Designing a helical minibinder against a PemK/MazF family toxin

How can a small protein cover a surface that is both oily and charged? The target, a type II toxin-antitoxin PemK/MazF family toxin from Micromonosporaceae, presents aromatic and aliphatic side chains alongside arginines, an aspartate and exposed backbone. A binder must bury nonpolar surface while giving the polar groups partners to replace the water they lose.

Target sequence: MRRGTVVGHALRDRRFVVVSCQAITDTGTVVVAEIADAVPSGARGMLAVPLTDADPVPGAVLSWRINYMAADRLGGQLGELSAETVERLDMALRATLDL

The starting binder has 68 residues and meets the target with two helices: MSPGSRRRIRRALRRARRLVRRARRIYRRGVANPGGFSPEEMEAGFSEITRLLERALDELDIAMAIAS

Folding the sequences together gives this model.
Amino acid sequence: MRRGTVVGHALRDRRFVVVSCQAITDTGTVVVAEIADAVPSGARGMLAVPLTDADPVPGAVLSWRINYMAADRLGGQLGELSAETVERLDMALRATLDL
Amino acid sequence: MSPGSRRRIRRALRRARRLVRRARRIYRRGVANPGGFSPEEMEAGFSEITRLLERALDELDIAMAIAS
Repeated sequence: MRRGTVVGHALRDRRFVVVSCQAITDTGTVVVAEIADAVPSGARGMLAVPLTDADPVPGAVLSWRINYMAADRLGGQLGELSAETVERLDMALRATLDL
Repeated sequence: MSPGSRRRIRRALRRARRLVRRARRIYRRGVANPGGFSPEEMEAGFSEITRLLERALDELDIAMAIAS
């Protein structure tokens, strides 16, 4: 499990993408961003990162909905975001959080 | 666009900027001292960041609605 890995939730029909570095993962925790089923309307749609057919699931990454959680709360791995989508997500996270 | 509408847009944008700045301060404190926070404090910090950004996005929606 690494940055760009798409995962499910252990108990809910929710999907996330891992955005944390390996050092955090070594502690048994991750930082994830939530994936919605579709690009939201309004201002949210401008900040969301749309997924493409190069990505393992449809929808959009909600770059402002960030969670810190134990890795065992996550379900199965669903695949990896494309390199282009990861780059767009990195830009959206930097724009939001001034990284 | 009317001067009143322009003032309402500017106020919404100012509120959104303040919310984003608060979220960024929380984030920067976490990355400046990562060993200084428990897992519970980290989780709460990111939850607060998300809450502040949701409120900022609500303010942007207000500004966009006025401008439309």

All structures and binding outcomes here come from computation, not experiment. Each candidate makes one or more changes to the running best, initially the starting binder, and is compared with it.

1. The first candidate is p.Ile49Val + p.Thr50Asp + p.Asp61Tyr, all in helix 2. Ile49 grazes target Leu97, Thr50 hydrogen-bonds to the backbone of target Trp64 and Ile66, and Asp61 engages target Arg44 and the Ala43 backbone. Predicted affinity is far lower, and no reliable pose emerges. Disturbing two polar anchors at once may be responsible.

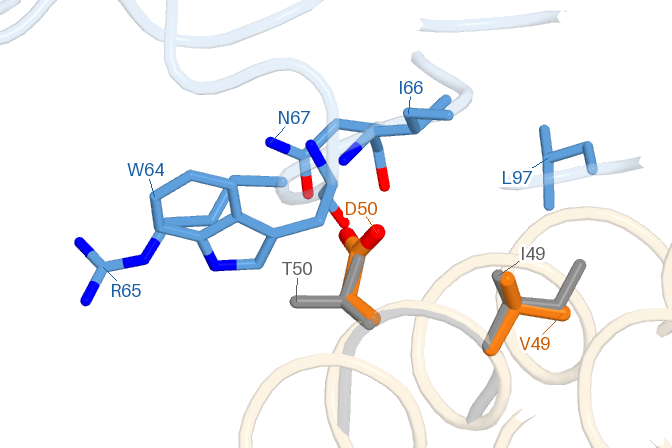
Changes p.Thr50Asp and p.Ile49Val, overlaid on the earlier pose near target Trp64, Ile66 and Leu97, with old side chains gray, new ones orange and target residues blue. Dashes in these pictures mark polar contacts in a single prediction; the description keeps to bonds found in a majority of the models.

2. In helix 1, p.Arg24Tyr replaces an arginine lying against target Leu97 and Asp98. The candidate comes out behind in the prediction. Tyr24 only brushes Leu97, and target Leu99 trades binder Tyr27 for Val20. A flexible, positive side chain probably suits this acidic neighborhood better.

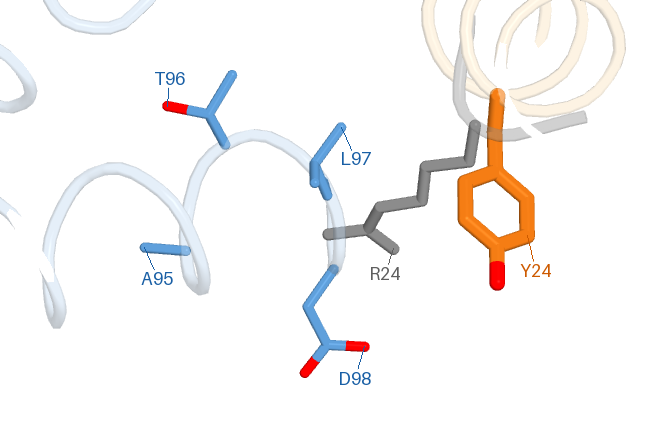
Change p.Arg24Tyr with target Thr96, Leu97 and Asp98.

3. The change p.Glu43Tyr removes a helix 2 salt bridge to target Arg73. Predicted affinity is essentially unchanged, and the starting binder stays. Tyr43 barely reaches target Tyr68. The bridge seems dispensable, as solvent-exposed ion pairs often are.

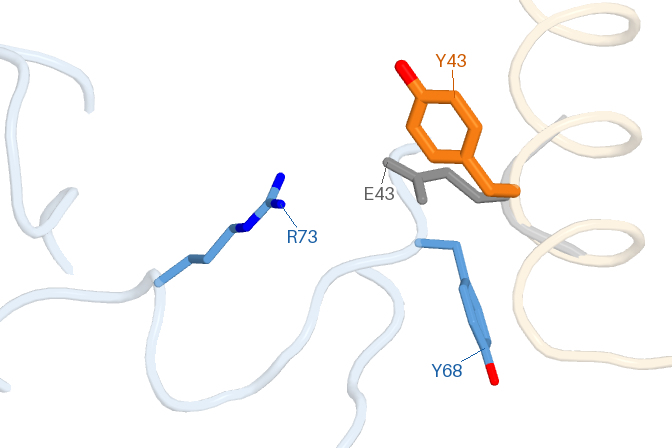
Change p.Glu43Tyr with target Tyr68 and Arg73.

4. Next comes p.Leu53Lys + p.Glu54Arg + p.Leu60His. Leu53 packs against target Trp64 and Thr96, Glu54 bonds with target Arg44, Arg65 and Trp64, and Leu60 rests on target Ala43. The set is predicted to destabilize the complex severely, leaving no trustworthy pose. Plausibly, Arg54 repels the target's arginines while Lys53 puts charge on a nonpolar patch.

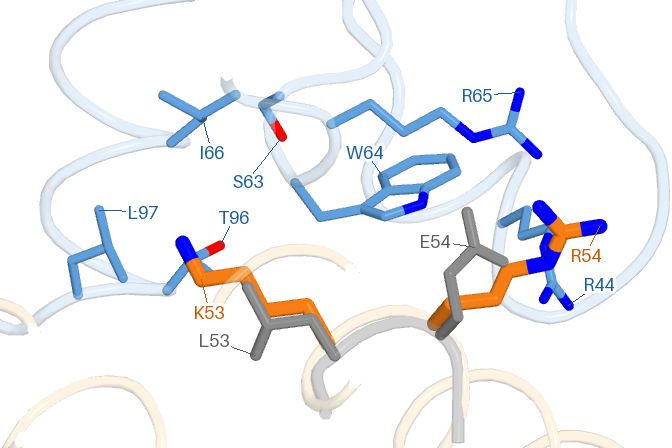
Changes p.Glu54Arg and p.Leu53Lys, overlaid on the earlier pose near target Arg44, Trp64, Arg65 and Thr96.

5. In p.Arg28Lys + p.Glu54Phe + p.Leu57Gln, Arg28 has no steady partner, Glu54 holds the polar network just described, and Leu57 nestles among target Ala43, Arg44, Leu47 and Trp64. This candidate falls far behind in the prediction, without a dependable pose. Phenylalanine cannot form salt bridges and glutamine is polar, so either could spoil this region.

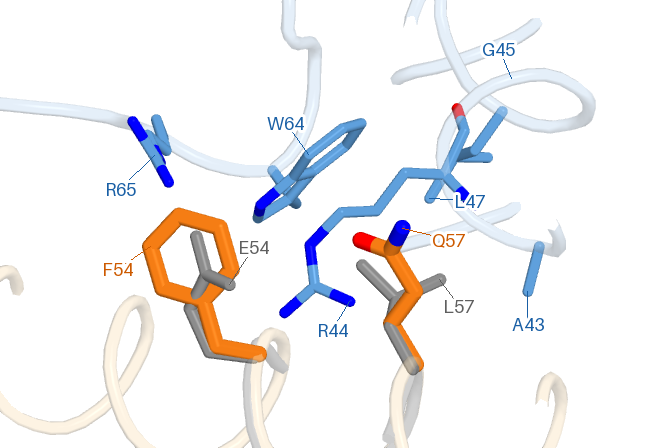
Changes p.Glu54Phe and p.Leu57Gln, overlaid on the earlier pose near target Arg44, Leu47, Trp64 and Arg65.

6. The candidate p.Arg24Lys + p.Arg28Lys + p.Phe46Gly alters the arginine beside target Leu97 and Asp98, the unpartnered Arg28, and a ring covering target Val31, Ile66 and Tyr68. Predicted affinity drops sharply. Lys24 gains a salt bridge to Asp98 and a hydrogen bond to the Leu97 backbone, but Gly46 scarcely touches the target. Losing the ring likely dominates, and glycine also tends to weaken helices.

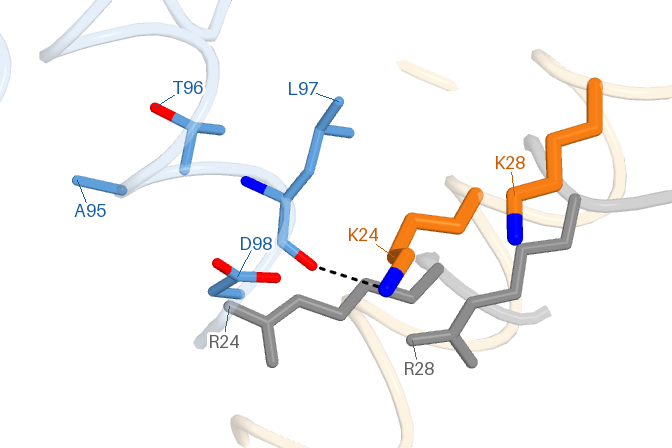
Changes p.Arg24Lys and p.Arg28Lys with target Leu97 and Asp98.

7. Near the start of helix 2, p.Pro39Phe replaces a proline that just skims target Tyr68. It is predicted to stabilize the complex and becomes the running best. Phe39 spreads over target Thr29, Tyr68, Met69 and Ala70, while binder Phe46 adds target Asn67 and binder Ile49 settles on target Ile66. The ring appears to cover surface that proline cannot reach.

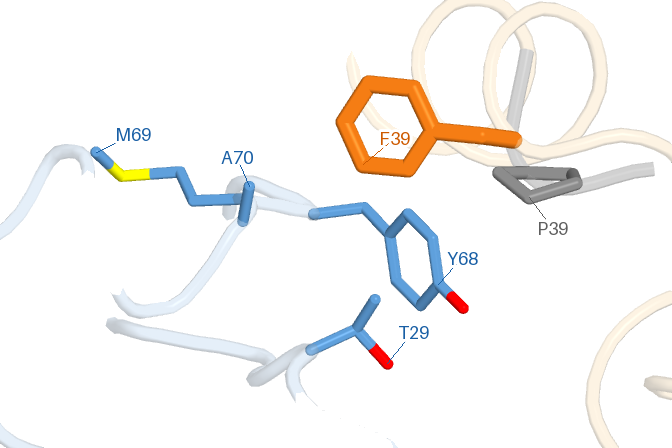
Change p.Pro39Phe with target Thr29, Tyr68, Met69 and Ala70.

8. With Phe39 in place, the next set is p.Met42Trp + p.Glu43Tyr + p.Asp58Trp. Met42 packs against target Tyr68, Glu43 now only grazes that ring, and Asp58 pairs with target Arg44. The prediction puts it far behind. The aromatics at 42 and 43 find no new partners, and Trp58 has no steady contact. The lost salt bridge may matter, as may crowding by Trp42.

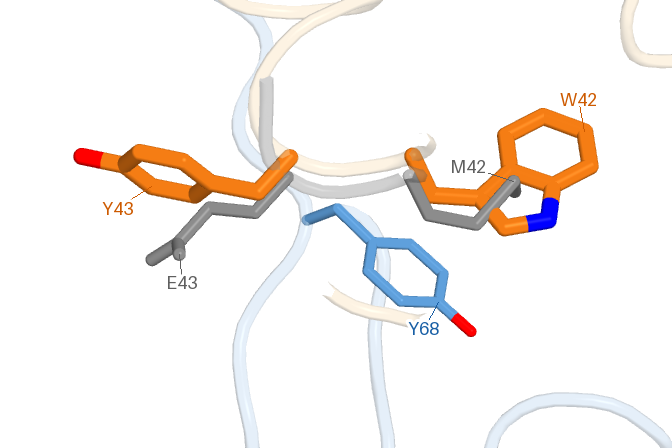
Changes p.Met42Trp and p.Glu43Tyr with target Tyr68.

9. The combination p.Phe39Ala + p.Met42Arg + p.Glu54Asp alters two residues packed on target Tyr68 and the glutamate between target Arg44 and Arg65. A large destabilization is predicted. Ala39 gives up nearly all the ring's contacts, while Arg42 still meets Tyr68. Asp54 keeps the salt bridges but no longer packs against target Trp64. Reduced burial is a likely cause.

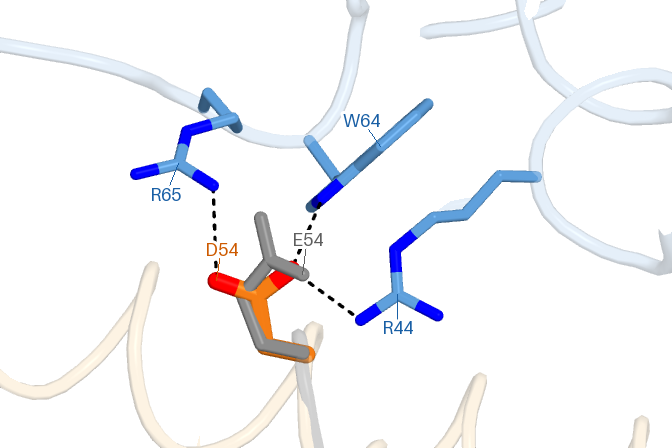
Change p.Glu54Asp with target Arg44, Trp64 and Arg65.

10. In the running best, Arg28 now pairs with target Asp98, Glu43 skims target Tyr68, and Leu53 lies on target Trp64 and Thr96. With p.Arg28Phe + p.Glu43Tyr + p.Leu53Glu, predicted affinity is much lower and no credible pose is found. As in candidate 4, burying a charge at 53 is a suspect, though it is never tested alone.

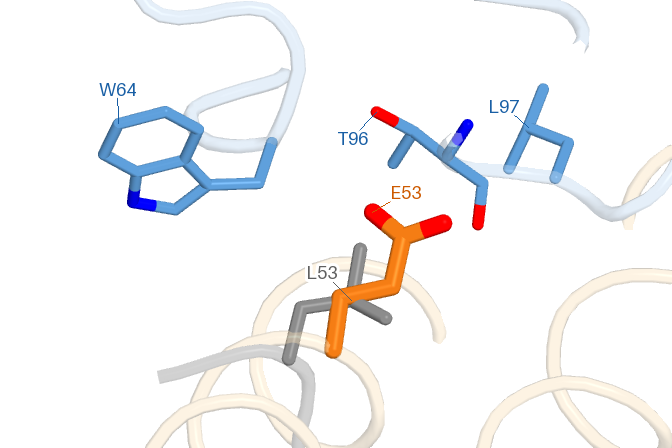
Change p.Leu53Glu with target Trp64, Thr96 and Leu97.

11. Now consider p.Arg24Trp + p.Phe39Val + p.Leu53Trp. Arg24 packs on target Leu97 and Asp98 and bonds to the Ala95 and Thr96 backbone, Phe39 covers the target's Tyr68 patch, and Leu53 meets target Trp64 and Thr96. The candidate comes out behind in the prediction. Trp24 retains the arginine's contacts and Trp53 adds target Leu47 and a backbone hydrogen bond to Thr96, but Val39 reaches only Tyr68. That loss may outweigh the additions.

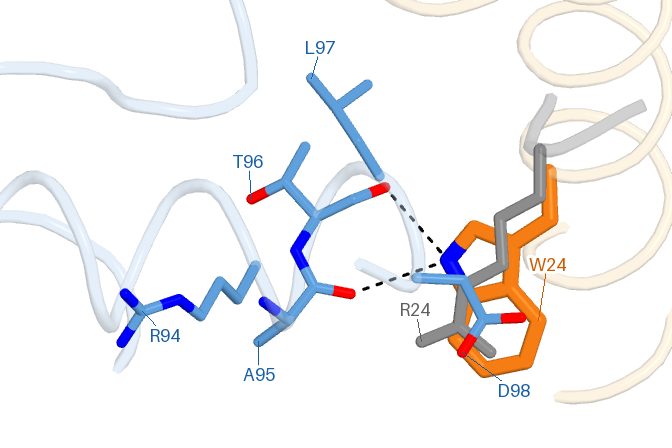
Change p.Arg24Trp with target Ala95, Thr96, Leu97 and Asp98.

12. The single change p.Tyr27Met replaces a helix 1 ring resting on target Leu97 and Leu99. It is predicted to destabilize the complex greatly. Met27 keeps only Leu97, and binder Ile49 loses target Ile66. The broad, rigid ring may both cover the leucines and support nearby packing.

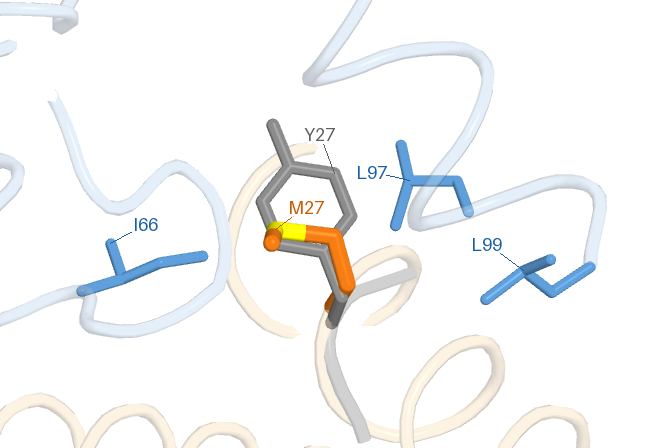
Change p.Tyr27Met with target Ile66, Leu97 and Leu99.

13. In helix 2, p.Glu59His alters a residue with no steady target contact. The prediction is about level, and the change is not kept. His59 also lacks a partner, suggesting that this position lies outside the interface.

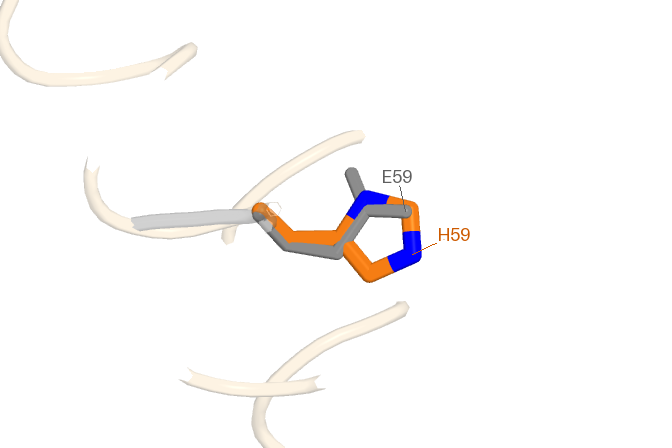
Change p.Glu59His, with no target residue near enough to draw.

14. The set p.Arg24Tyr + p.Phe39Met + p.Leu60Trp alters the arginine along target Ala95 to Asp98, the ring on the target's Tyr68 patch, and the leucine on target Ala43. Predicted affinity is far lower. Met39 and Trp60 keep their predecessors' partners, but Tyr24 retains only target Leu97. This echoes candidate 2, although the contacts do not fully explain so large a drop.

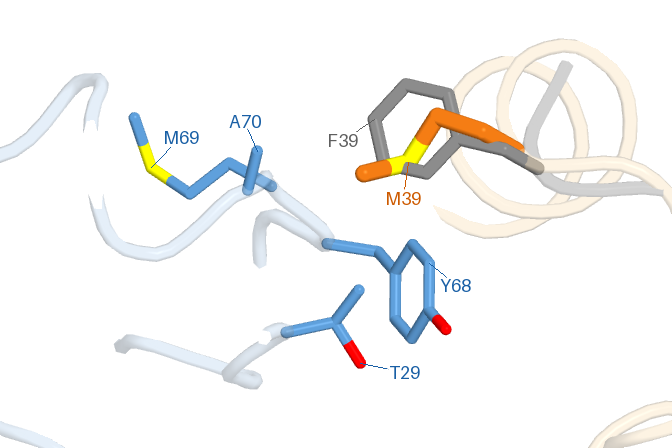
Change p.Phe39Met with target Thr29, Tyr68, Met69 and Ala70.

15. Helix 1 receives p.Val20Thr + p.Arg28Leu + p.Ala32Gly. Val20 grazes target Thr96, Arg28 pairs with target Asp98, and Ala32 has no steady contact. The candidate comes out ahead in the prediction and becomes the running best. Thr20 packs on target Leu97, Leu28 takes over target Leu99 from binder Tyr27, and Gly32 stays unpartnered. Binder Arg24 trades its bonds to the Ala95 and Thr96 backbone for the Asp98 salt bridge, and binder Val31 reaches target Ile24. The extra nonpolar packing probably helps, but no single change can be credited.

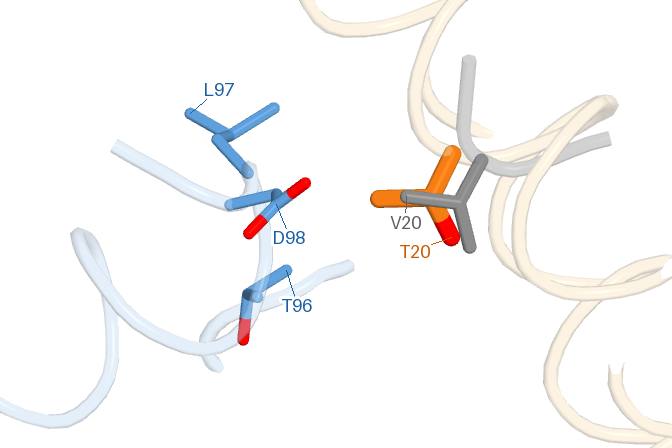
Change p.Val20Thr with target Thr96, Leu97 and Asp98.

16. On this new background comes p.Met42Val + p.Phe46Ile + p.Leu53Phe. Met42 touches target Tyr68, Phe46 spans target Val31 and Ile66 to Tyr68, and Leu53 meets target Trp64 and Thr96. The complex is predicted to be much less stable. Val42 keeps Tyr68 and Phe53 adds target Leu97, but Ile46 misses target Val31 and several helix 1 contacts vanish. Shape seems to matter as well as hydrophobicity.

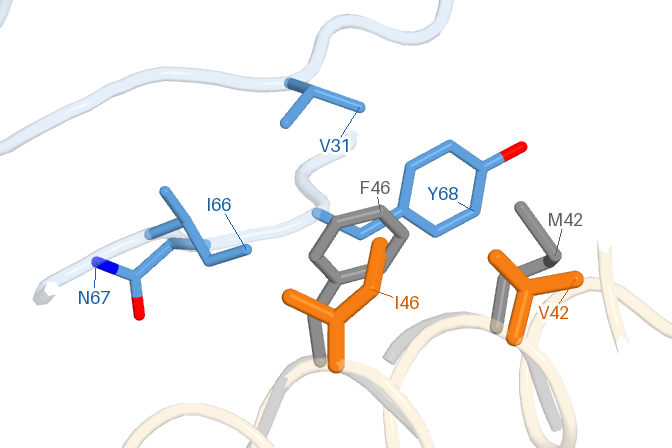
Changes p.Phe46Ile and p.Met42Val with target Val31, Ile66, Asn67 and Tyr68.

17. In p.Thr20Val + p.Glu43Ala + p.Phe46Leu, Thr20 starts on target Leu97, Glu43 at the edge of target Tyr68, and Phe46 across the target's strands. The result trails far behind in the prediction. Val20 shifts to target Leu99 and the binder's Ala43 packs on Tyr68, while Leu46 loses target Val31 and Asn67. Again, a smaller side chain at 46 appears unable to fill the site.

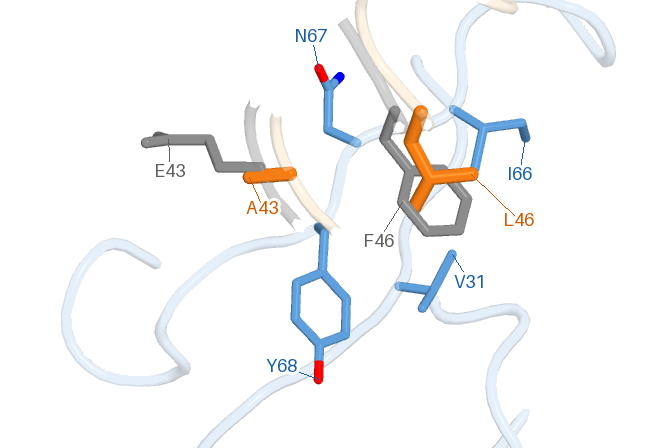
Changes p.Phe46Leu and p.Glu43Ala with target Val31, Ile66, Asn67 and Tyr68.

18. The candidate p.Ala23Gly + p.Ile49Glu + p.Glu54Asp alters an alanine brushing target Leu97, an isoleucine on target Ile66, and the glutamate engaging target Arg44, Arg65 and Trp64. Predicted affinity falls steeply. Gly23 loses contact, Glu49 hardly touches Ile66, and Asp54 again keeps its polar bonds without packing on Trp64. Thinner nonpolar packing is the likely cost.

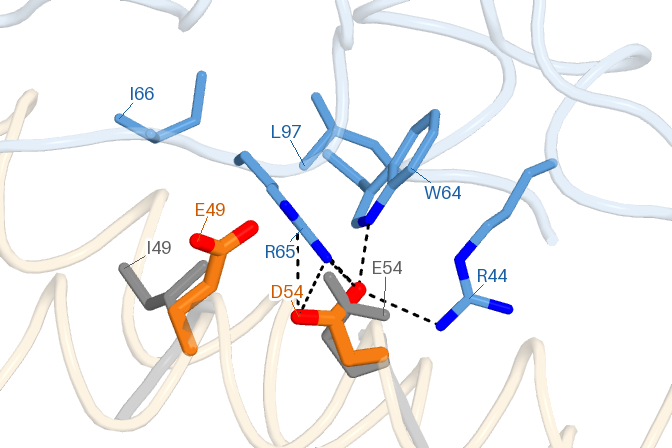
Changes p.Glu54Asp and p.Ile49Glu with target Arg44, Trp64, Arg65 and Ile66.

The best design overall is candidate 15, carrying p.Val20Thr + p.Arg28Leu + p.Ala32Gly + p.Pro39Phe. Its interface is modelled with confidence, and it comes out far ahead of the starting binder in the prediction.

Final sequence: MSPGSRRRIRRALRRARRLTRRARRIYLRGVGNPGGFSFEEMEAGFSEITRLLERALDELDIAMAIAS

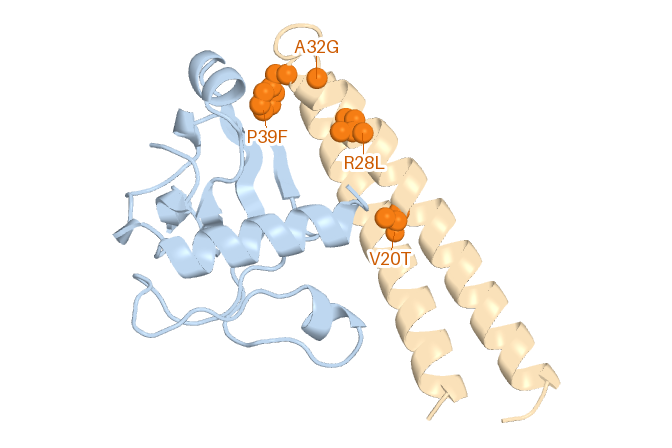
The whole final complex, with the target pale blue, the binder pale orange and side chains that differ from the start as orange spheres.

What does this target want from a binder? The predictions favor a continuous nonpolar stripe along helix 2. Phenylalanines at 39 and 46 cover the target's strands around Tyr68, helped by Met42 and Ile49. Leucines at 53 and 57 flank target Trp64, and Leu60 and Met64 extend to target Ala43. Beside this stripe, the favored design keeps acids at 54, 58 and 61 facing target Arg44, with glutamate at 54 long enough to pack on Trp64 as well. Binder Thr50 supplies a hydrogen bond to the target's Ile66 backbone.

On helix 1, the predictions favor Tyr27, Thr20 and Leu28 against target Leu97 and Leu99, with a positive side chain at 24 for target Asp98. Binder positions 43 and 59 look tolerant. The predictions argue against tyrosine at 24, methionine at 27, small side chains at 39 or 46, charge at 49 or 53, and replacing Glu54. Of these warnings, only those for 24 and 27, along with the preference for phenylalanine over proline at 39, rest on single changes; the others are inferred from changes made together.